The target was a polyhydroxyalkanoic acid system family protein from Hyphomicrobiales.

Target sequence: MTDANPALIVLIPHNLGKAEANRRIRSGLERVKDSFAGKLSVIDEAWTEDRLEFRVAILGQAASGAIDIAEDNVRLAVQLPRLLMMLASKARALVERQGRIMLEKK

Starting antibody Fv, numbered sequentially along each chain: VH: EVQLVESGGGLVQPGRSLKLSCLASGSTIDKYRTKWIRQAPGKGLEWVASISAYIDEIYYADTVKGRFTISRDNARNTLYLQMTSLRSEDTALYYCAAEGLRRRGELKDFWGPGTVVTVSS VL: EIVLTQSPTTMAASPGEKVTLNCLASSSVNYITWYQQKSGASPKLWIYGTSNLASGVPNRFSGSGSGTSYSLAISSMEAEDVATYYCLHYSNGKSYTFGAGTKLELK

Co-folded model of the target and the binder:
């Protein structure tokens, strides 16, 4: 009841271990930035070991979030602006698909 | 580059409440992972609570869950710690700290001088 | 939850001596951070990412380790190195765990 705007939470399991998952997420995020240039731009980002905290613009709307890399999963939390919350289920599906691609064993 | 100054410490009786403030200057506080760290007299450092950069993900040490509330007011550039049901074990110097990575992965870290909280009858 | 055990609790060293401070994690971690705290002062970031010296830290300091075993070393003790050193782990993006500290004194 006293919460700020709740975040969209996506949890993507993996069995790669933390170090390999970290490497894949870092490189996968660079590809996502390139693939979605023009629709997604990074305002701020900061890595601290296995956690990324970020602020991005999505279609001109600001969103903030974090990615946590654990031994058996990767967790994304993102606070979407109200105008984009109508698309939350589609955003979840996209994030889940991209995350599975990044963390998929060959 | 970021300066942090804590205030609001004092002497209080067990069971009472205090609210600590940490005013930031030099940069906006929401760009940093911010936290409260305490140090009892003659003892080591103990993490109390933290808020992530950019979003409001909040975490507490088990020793303070349910009693302490961390919050951040970006408009006032201030981090808070609302403490309730204080115990003698909460007696410590309370530090405010901010951390974040810069370009090329260099970690930056800023601490205030701390504010003293004494919980005693 | 990760527990960090620092040893020794207290250490004295003569000027010029090599110093090694240890930090043992209860389970494997990727990185350890070290802080230096002088008496009466706020802690200062000293080493991050296990082996990277923070800005202003003399080159006589080094950090190393992997898995559960990490260390901070001083190749040649100086009087200004007298301080308490804490290791720190940032667990799962959610919590911070400090070791109890090693107090380094001048012999």

All structures and binding effects were computed rather than measured.

## Variant 1: heavy-chain Ser52

Following replacement of heavy-chain Ser52 to Asn, the complex showed greatly impaired predicted binding. Ser52 had only grazed target Arg51 and Glu53, and the variant could not be placed reliably on the target. There may have been too little room for the larger amide.

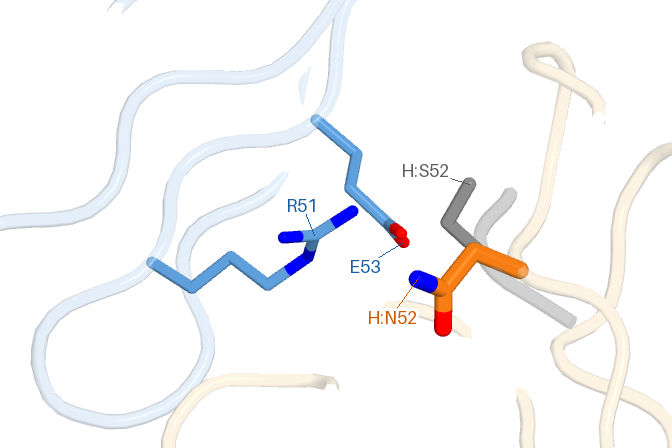
Heavy-chain Ser52 (gray) to Asn (orange), with target Arg51 and Glu53 (blue). These views use one predicted model apiece and draw its polar contacts as dashes; the description keeps to bonds found in a majority of the models.

## Variant 2: heavy-chain Arg33 and Ser52

Relative to the template, still the starting design, heavy-chain Arg33 to Ile and Ser52 to Val made the antibody a far poorer predicted binder. Arg33 had hydrogen-bonded to target Thr48 and formed a salt bridge with target Glu53. Isoleucine could supply neither interaction, and valine may have crowded position 52, but the pose was uncertain and the two effects were inseparable.

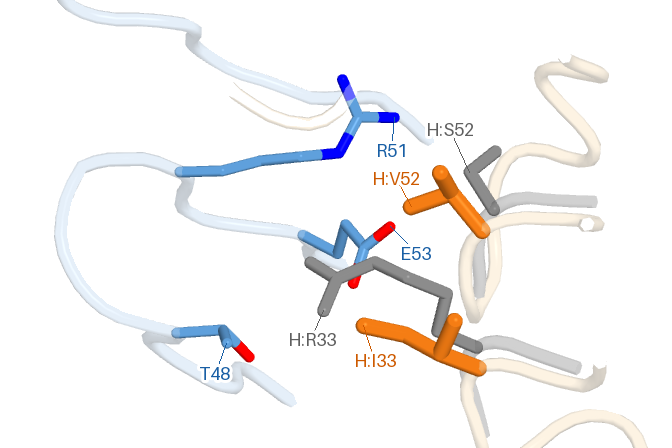
Heavy-chain Arg33 to Ile and Ser52 to Val, overlaid on the template pose, with target Thr48, Arg51 and Glu53.

## Variant 3: heavy-chain Ile55, light-chain Tyr90

By the model's reckoning, the variant with heavy-chain Ile55 to Lys and light-chain Tyr90 to Leu bound much more weakly than the template. Ile55 had rested against target Ser64, Gly65 and Gln79, and Tyr90 against target Thr48. No dependable arrangement emerged. Burying a charge, losing the aromatic ring, or both could have been responsible.

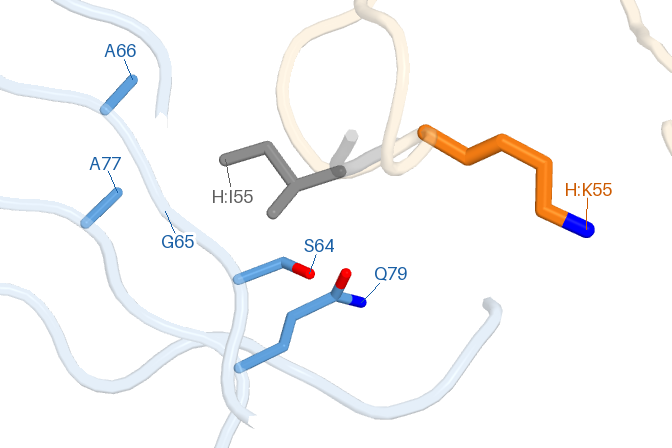
Heavy-chain Ile55 to Lys, overlaid on the template pose, with target Ser64, Gly65 and Gln79.

## Variant 4: heavy-chain Arg33

The predicted affinity for heavy-chain Arg33 to Lys declined steeply from the template's, and the binding mode was left unresolved. Positive charge alone was apparently insufficient: arginine's longer reach and branched guanidinium group may have been needed to engage target Glu53 and Thr48.

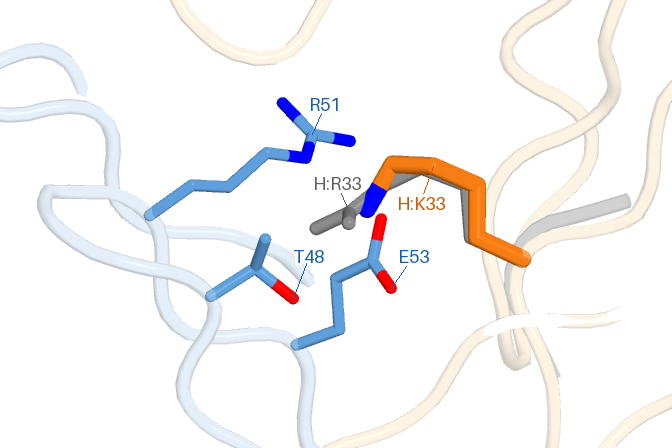
Heavy-chain Arg33 to Lys, with target Thr48, Arg51 and Glu53.

## Variant 5: heavy-chain Tyr54

With heavy-chain Tyr54 to His, the antibody was predicted to grip the target about as well as before. Tyrosine had lain against target Asp44, Glu53, Phe54 and Arg55. Histidine gave up the Glu53 contact and added a hydrogen bond to Asp44, while light-chain Asn30 lost its hydrogen bond to target Asp50. These changes may have cancelled out, and the template was retained.

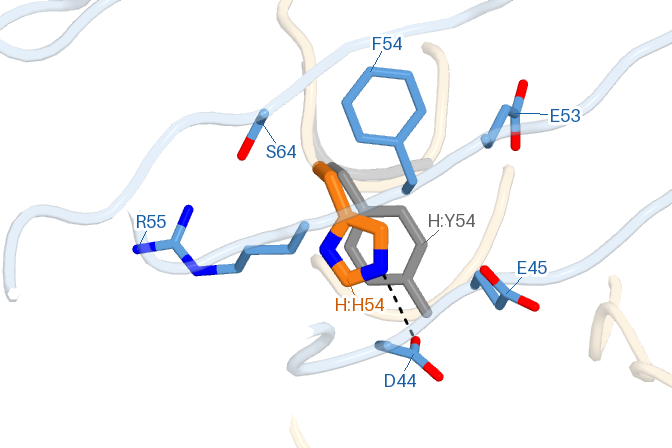
Heavy-chain Tyr54 to His, with target Asp44, Glu53, Phe54 and Arg55.

## Variant 6: heavy-chain Tyr54, light-chain Tyr31

For heavy-chain Tyr54 to Phe with light-chain Tyr31 to Ile, the computed binding outlook was positive, and this variant became the template. Phenylalanine kept tyrosine's packing against target Asp44, Glu53, Phe54 and Arg55, and isoleucine still touched target Glu49. Heavy-chain Arg33 stopped packing against target Thr48, and light-chain Asn30 lost its hydrogen bond to target Asp50. These contacts did not explain the gain, and neither replacement could be credited alone.

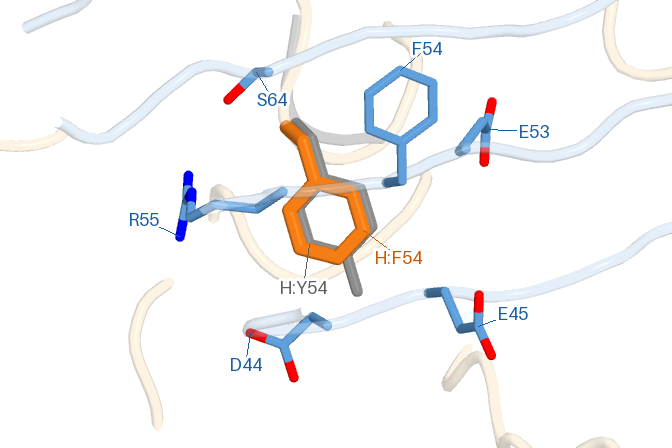
Heavy-chain Tyr54 to Phe, with target Asp44, Glu53, Phe54 and Arg55.

## Variant 7: heavy-chain Glu57

Following heavy-chain Glu57 to Tyr, the modelled complex showed severely impaired binding. Although close to target Asp68, a like charge, Glu57 had formed salt bridges with target Arg51 and Arg75. A neutral ring could not reproduce those bridges, which probably explained why no convincing pose was found.

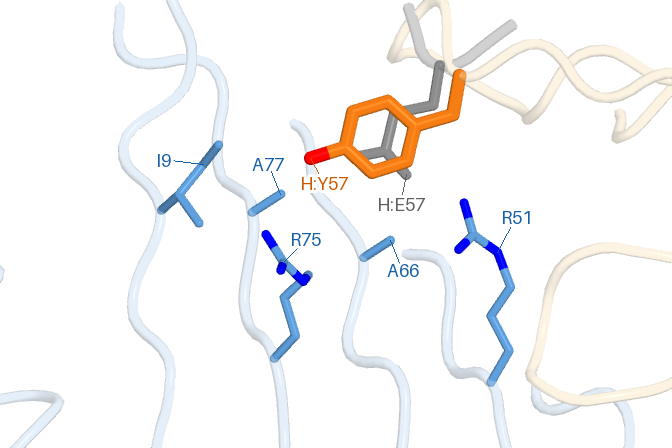
Heavy-chain Glu57 to Tyr, with target Arg51, Ala66, Arg75 and Ala77.

## Variant 8: heavy-chain Phe54

Relative to the template, heavy-chain Phe54 to His made the antibody a poorer predicted binder. Histidine still met target Asp44, Phe54 and Arg55 but no longer Glu53, and heavy-chain Asp30 lost its salt bridge to target Arg55. Unlike in variant 5, histidine made no hydrogen bond to target Asp44, perhaps leaving the smaller ring's losses uncompensated.

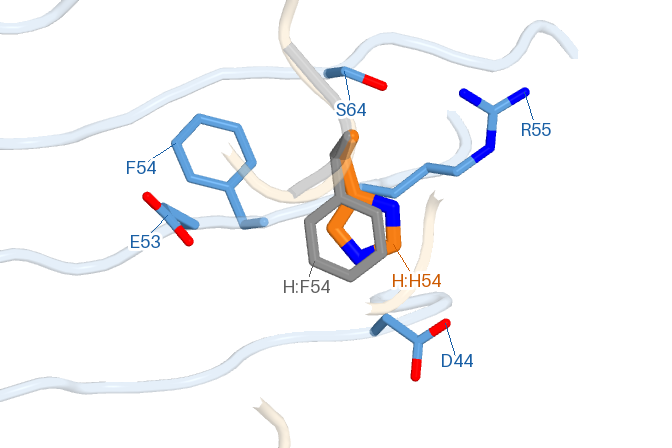
Heavy-chain Phe54 to His, with target Asp44, Glu53, Phe54 and Arg55.

## Variant 9: heavy-chain Glu57

By the model's reckoning, the heavy-chain Glu57 to Pro variant was a far weaker binder than the template. Its placement was uncertain. Like tyrosine, proline removed the charge that paired with target Arg51 and Arg75, and it may also have distorted the CDR-H2 loop.

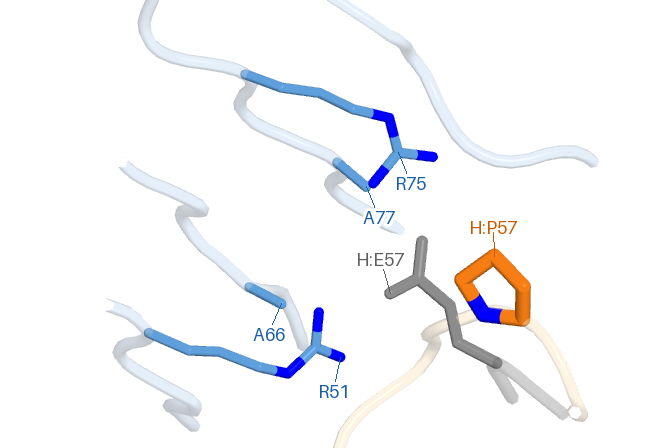
Heavy-chain Glu57 to Pro, overlaid on the template pose, with target Arg51 and Arg75.

## Variant 10: light-chain Ser91

The predicted affinity for light-chain Ser91 to Asn improved on the template's, and the replacement was carried forward. Neither side chain touched the target consistently. However, light-chain Asn92 gained a hydrogen bond to target Thr48, and light-chain Lys94 came to rest against target Arg51, suggesting an indirect effect on the shape of the CDR-L3 loop.

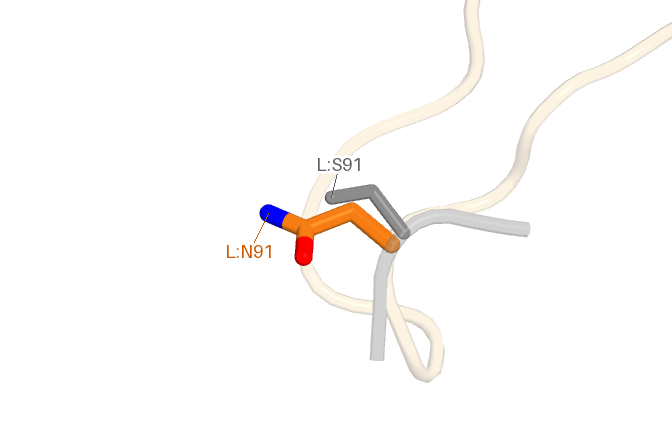
Light-chain Ser91 to Asn, with no target residue near enough to draw.

## Variant 11: heavy-chain Phe54 and Asp56

With heavy-chain Phe54 to Leu and Asp56 to Pro, the antibody was expected to grip the target far worse. The ring had covered target Asp44, Glu45, Glu53, Phe54 and Arg55, while Asp56 had made a backbone hydrogen bond to target Gln79. Leucine lacked the flat surface and proline may have disturbed the backbone, but no trustworthy structure showed what happened.

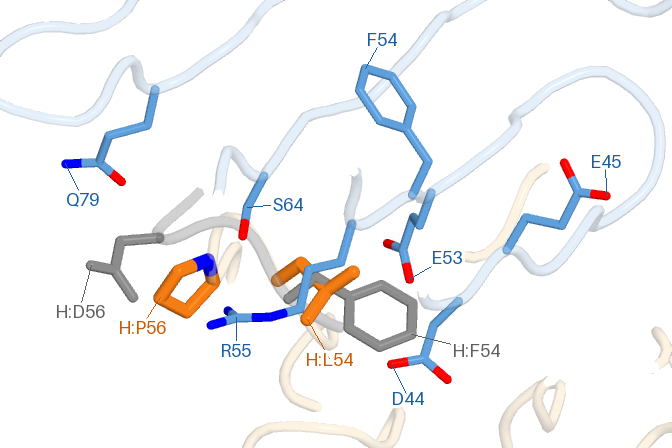
Heavy-chain Phe54 to Leu and Asp56 to Pro, with target Asp44, Glu53, Phe54, Arg55 and Gln79.

## Variant 12: heavy-chain Ile58

For heavy-chain Ile58 to Thr, the computed binding outlook was positive, and the variant became the template. Neither residue made lasting contact with the target, so the contacts offered no explanation. The smaller, polar side chain might have helped position neighbouring heavy-chain Glu57.

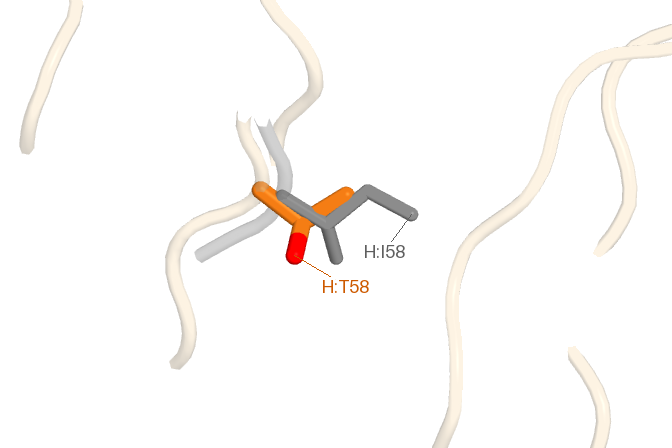
Heavy-chain Ile58 to Thr, with no target residue near enough to draw.

## Variant 13: heavy-chain Glu57, light-chain Asn92

Following heavy-chain Glu57 to Leu and light-chain Asn92 to His, the complex showed sharply impaired predicted binding and no well-defined pose. Leucine could not form salt bridges with target Arg51 and Arg75. Asn92 had hydrogen-bonded to target Thr48 and the backbone of target Glu49 and Asp50, a network histidine might not have fitted. Either replacement could have caused the decline.

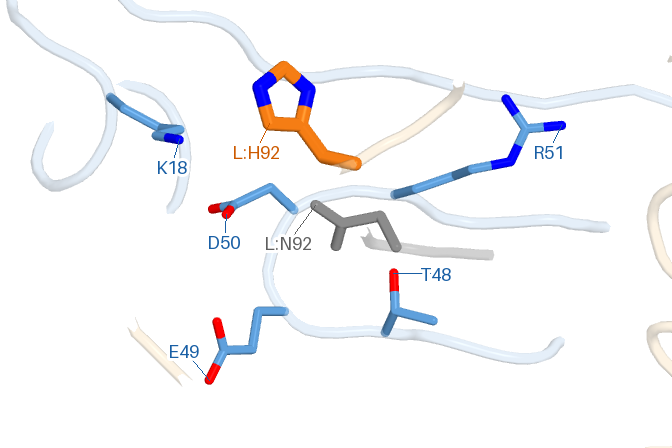
Light-chain Asn92 to His, overlaid on the template pose, with target Thr48, Glu49, Asp50 and Arg51.

## Variant 14: heavy-chain Phe54 and Ile55

Relative to the template, heavy-chain Phe54 to Gln and Ile55 to Leu made the antibody a much poorer predicted binder. Phenylalanine had spanned two target strands, and Ile55 had nestled against target Ser64, Gly65, Ala77, Val78 and Gln79. The new contacts could not be established, but removing the ring or shifting the aliphatic branch may have spoiled this fit.

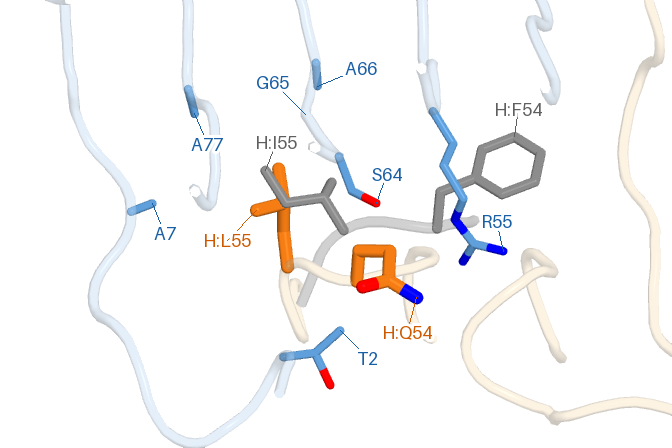
Heavy-chain Phe54 to Gln and Ile55 to Leu, with target Arg55, Ser64, Gly65 and Ala77.

## Variant 15: heavy-chain Arg33 and Ala53

By the model's reckoning, the variant with heavy-chain Arg33 to Tyr and Ala53 to Ser was far weaker than the template. It lacked a reliable pose. Arg33 had formed a salt bridge with target Glu53, which Ala53 only brushed. Losing arginine fitted the earlier declines at position 33, although serine's share remained unknown.

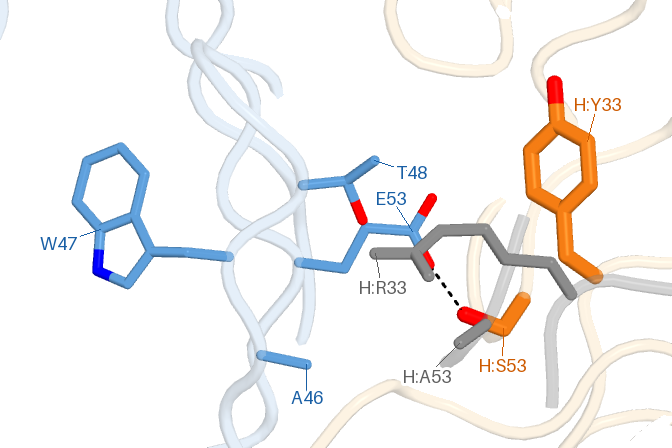
Heavy-chain Arg33 to Tyr and Ala53 to Ser, with target Ala46, Trp47, Thr48 and Glu53.

## Final design

The best design was variant 12, carrying heavy-chain Tyr54 to Phe and Ile58 to Thr, and light-chain Tyr31 to Ile and Ser91 to Asn. It was predicted to bind far better than the start, with moderate confidence in its interface.

Final sequence: VH: EVQLVESGGGLVQPGRSLKLSCLASGSTIDKYRTKWIRQAPGKGLEWVASISAFIDETYYADTVKGRFTISRDNARNTLYLQMTSLRSEDTALYYCAAEGLRRRGELKDFWGPGTVVTVSS VL: EIVLTQSPTTMAASPGEKVTLNCLASSSVNIITWYQQKSGASPKLWIYGTSNLASGVPNRFSGSGSGTSYSLAISSMEAEDVATYYCLHYNNGKSYTFGAGTKLELK

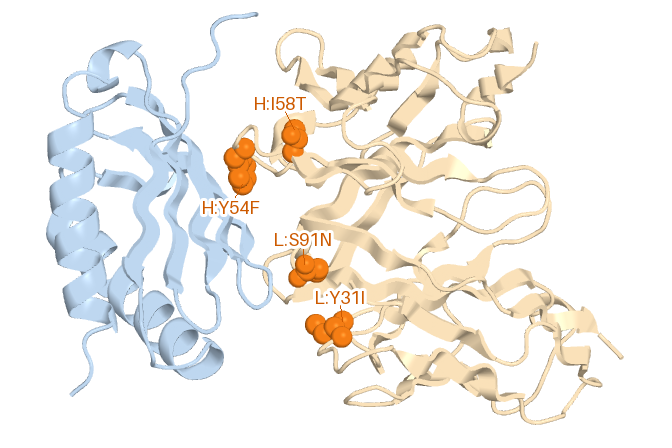
The final complex, with the target pale blue, the antibody pale orange and the replaced side chains as orange spheres.

## What the predictions favored

The predictions favored heavy-chain charges complementary to the target's strands: Arg33 against target Glu53, Glu57 against target Arg51 and Arg75, and Asp30, never varied, against target Arg55. Packing centred on an aromatic ring at heavy-chain position 54, where Phe outperformed His, and on heavy-chain Ile55.

Light-chain Ile31, Tyr90 and the hydrogen-bonding Asn92 met the target loop from Thr48 to Asp50, while light-chain Lys94 paired with target Asp68. Small polar residues just outside the interface, light-chain Asn91 and heavy-chain Thr58, were also favored.

The replacements to avoid, by these predictions, were removing the charge of heavy-chain Glu57, exchanging heavy-chain Arg33 even for lysine, and enlarging heavy-chain Ser52, which hydrogen-bonded to target Arg51 and Glu53 in the final model. Non-aromatic residues at heavy-chain position 54 and changes to heavy-chain Ile55 or light-chain Tyr90 and Asn92 also fared poorly, but were tried only alongside other replacements.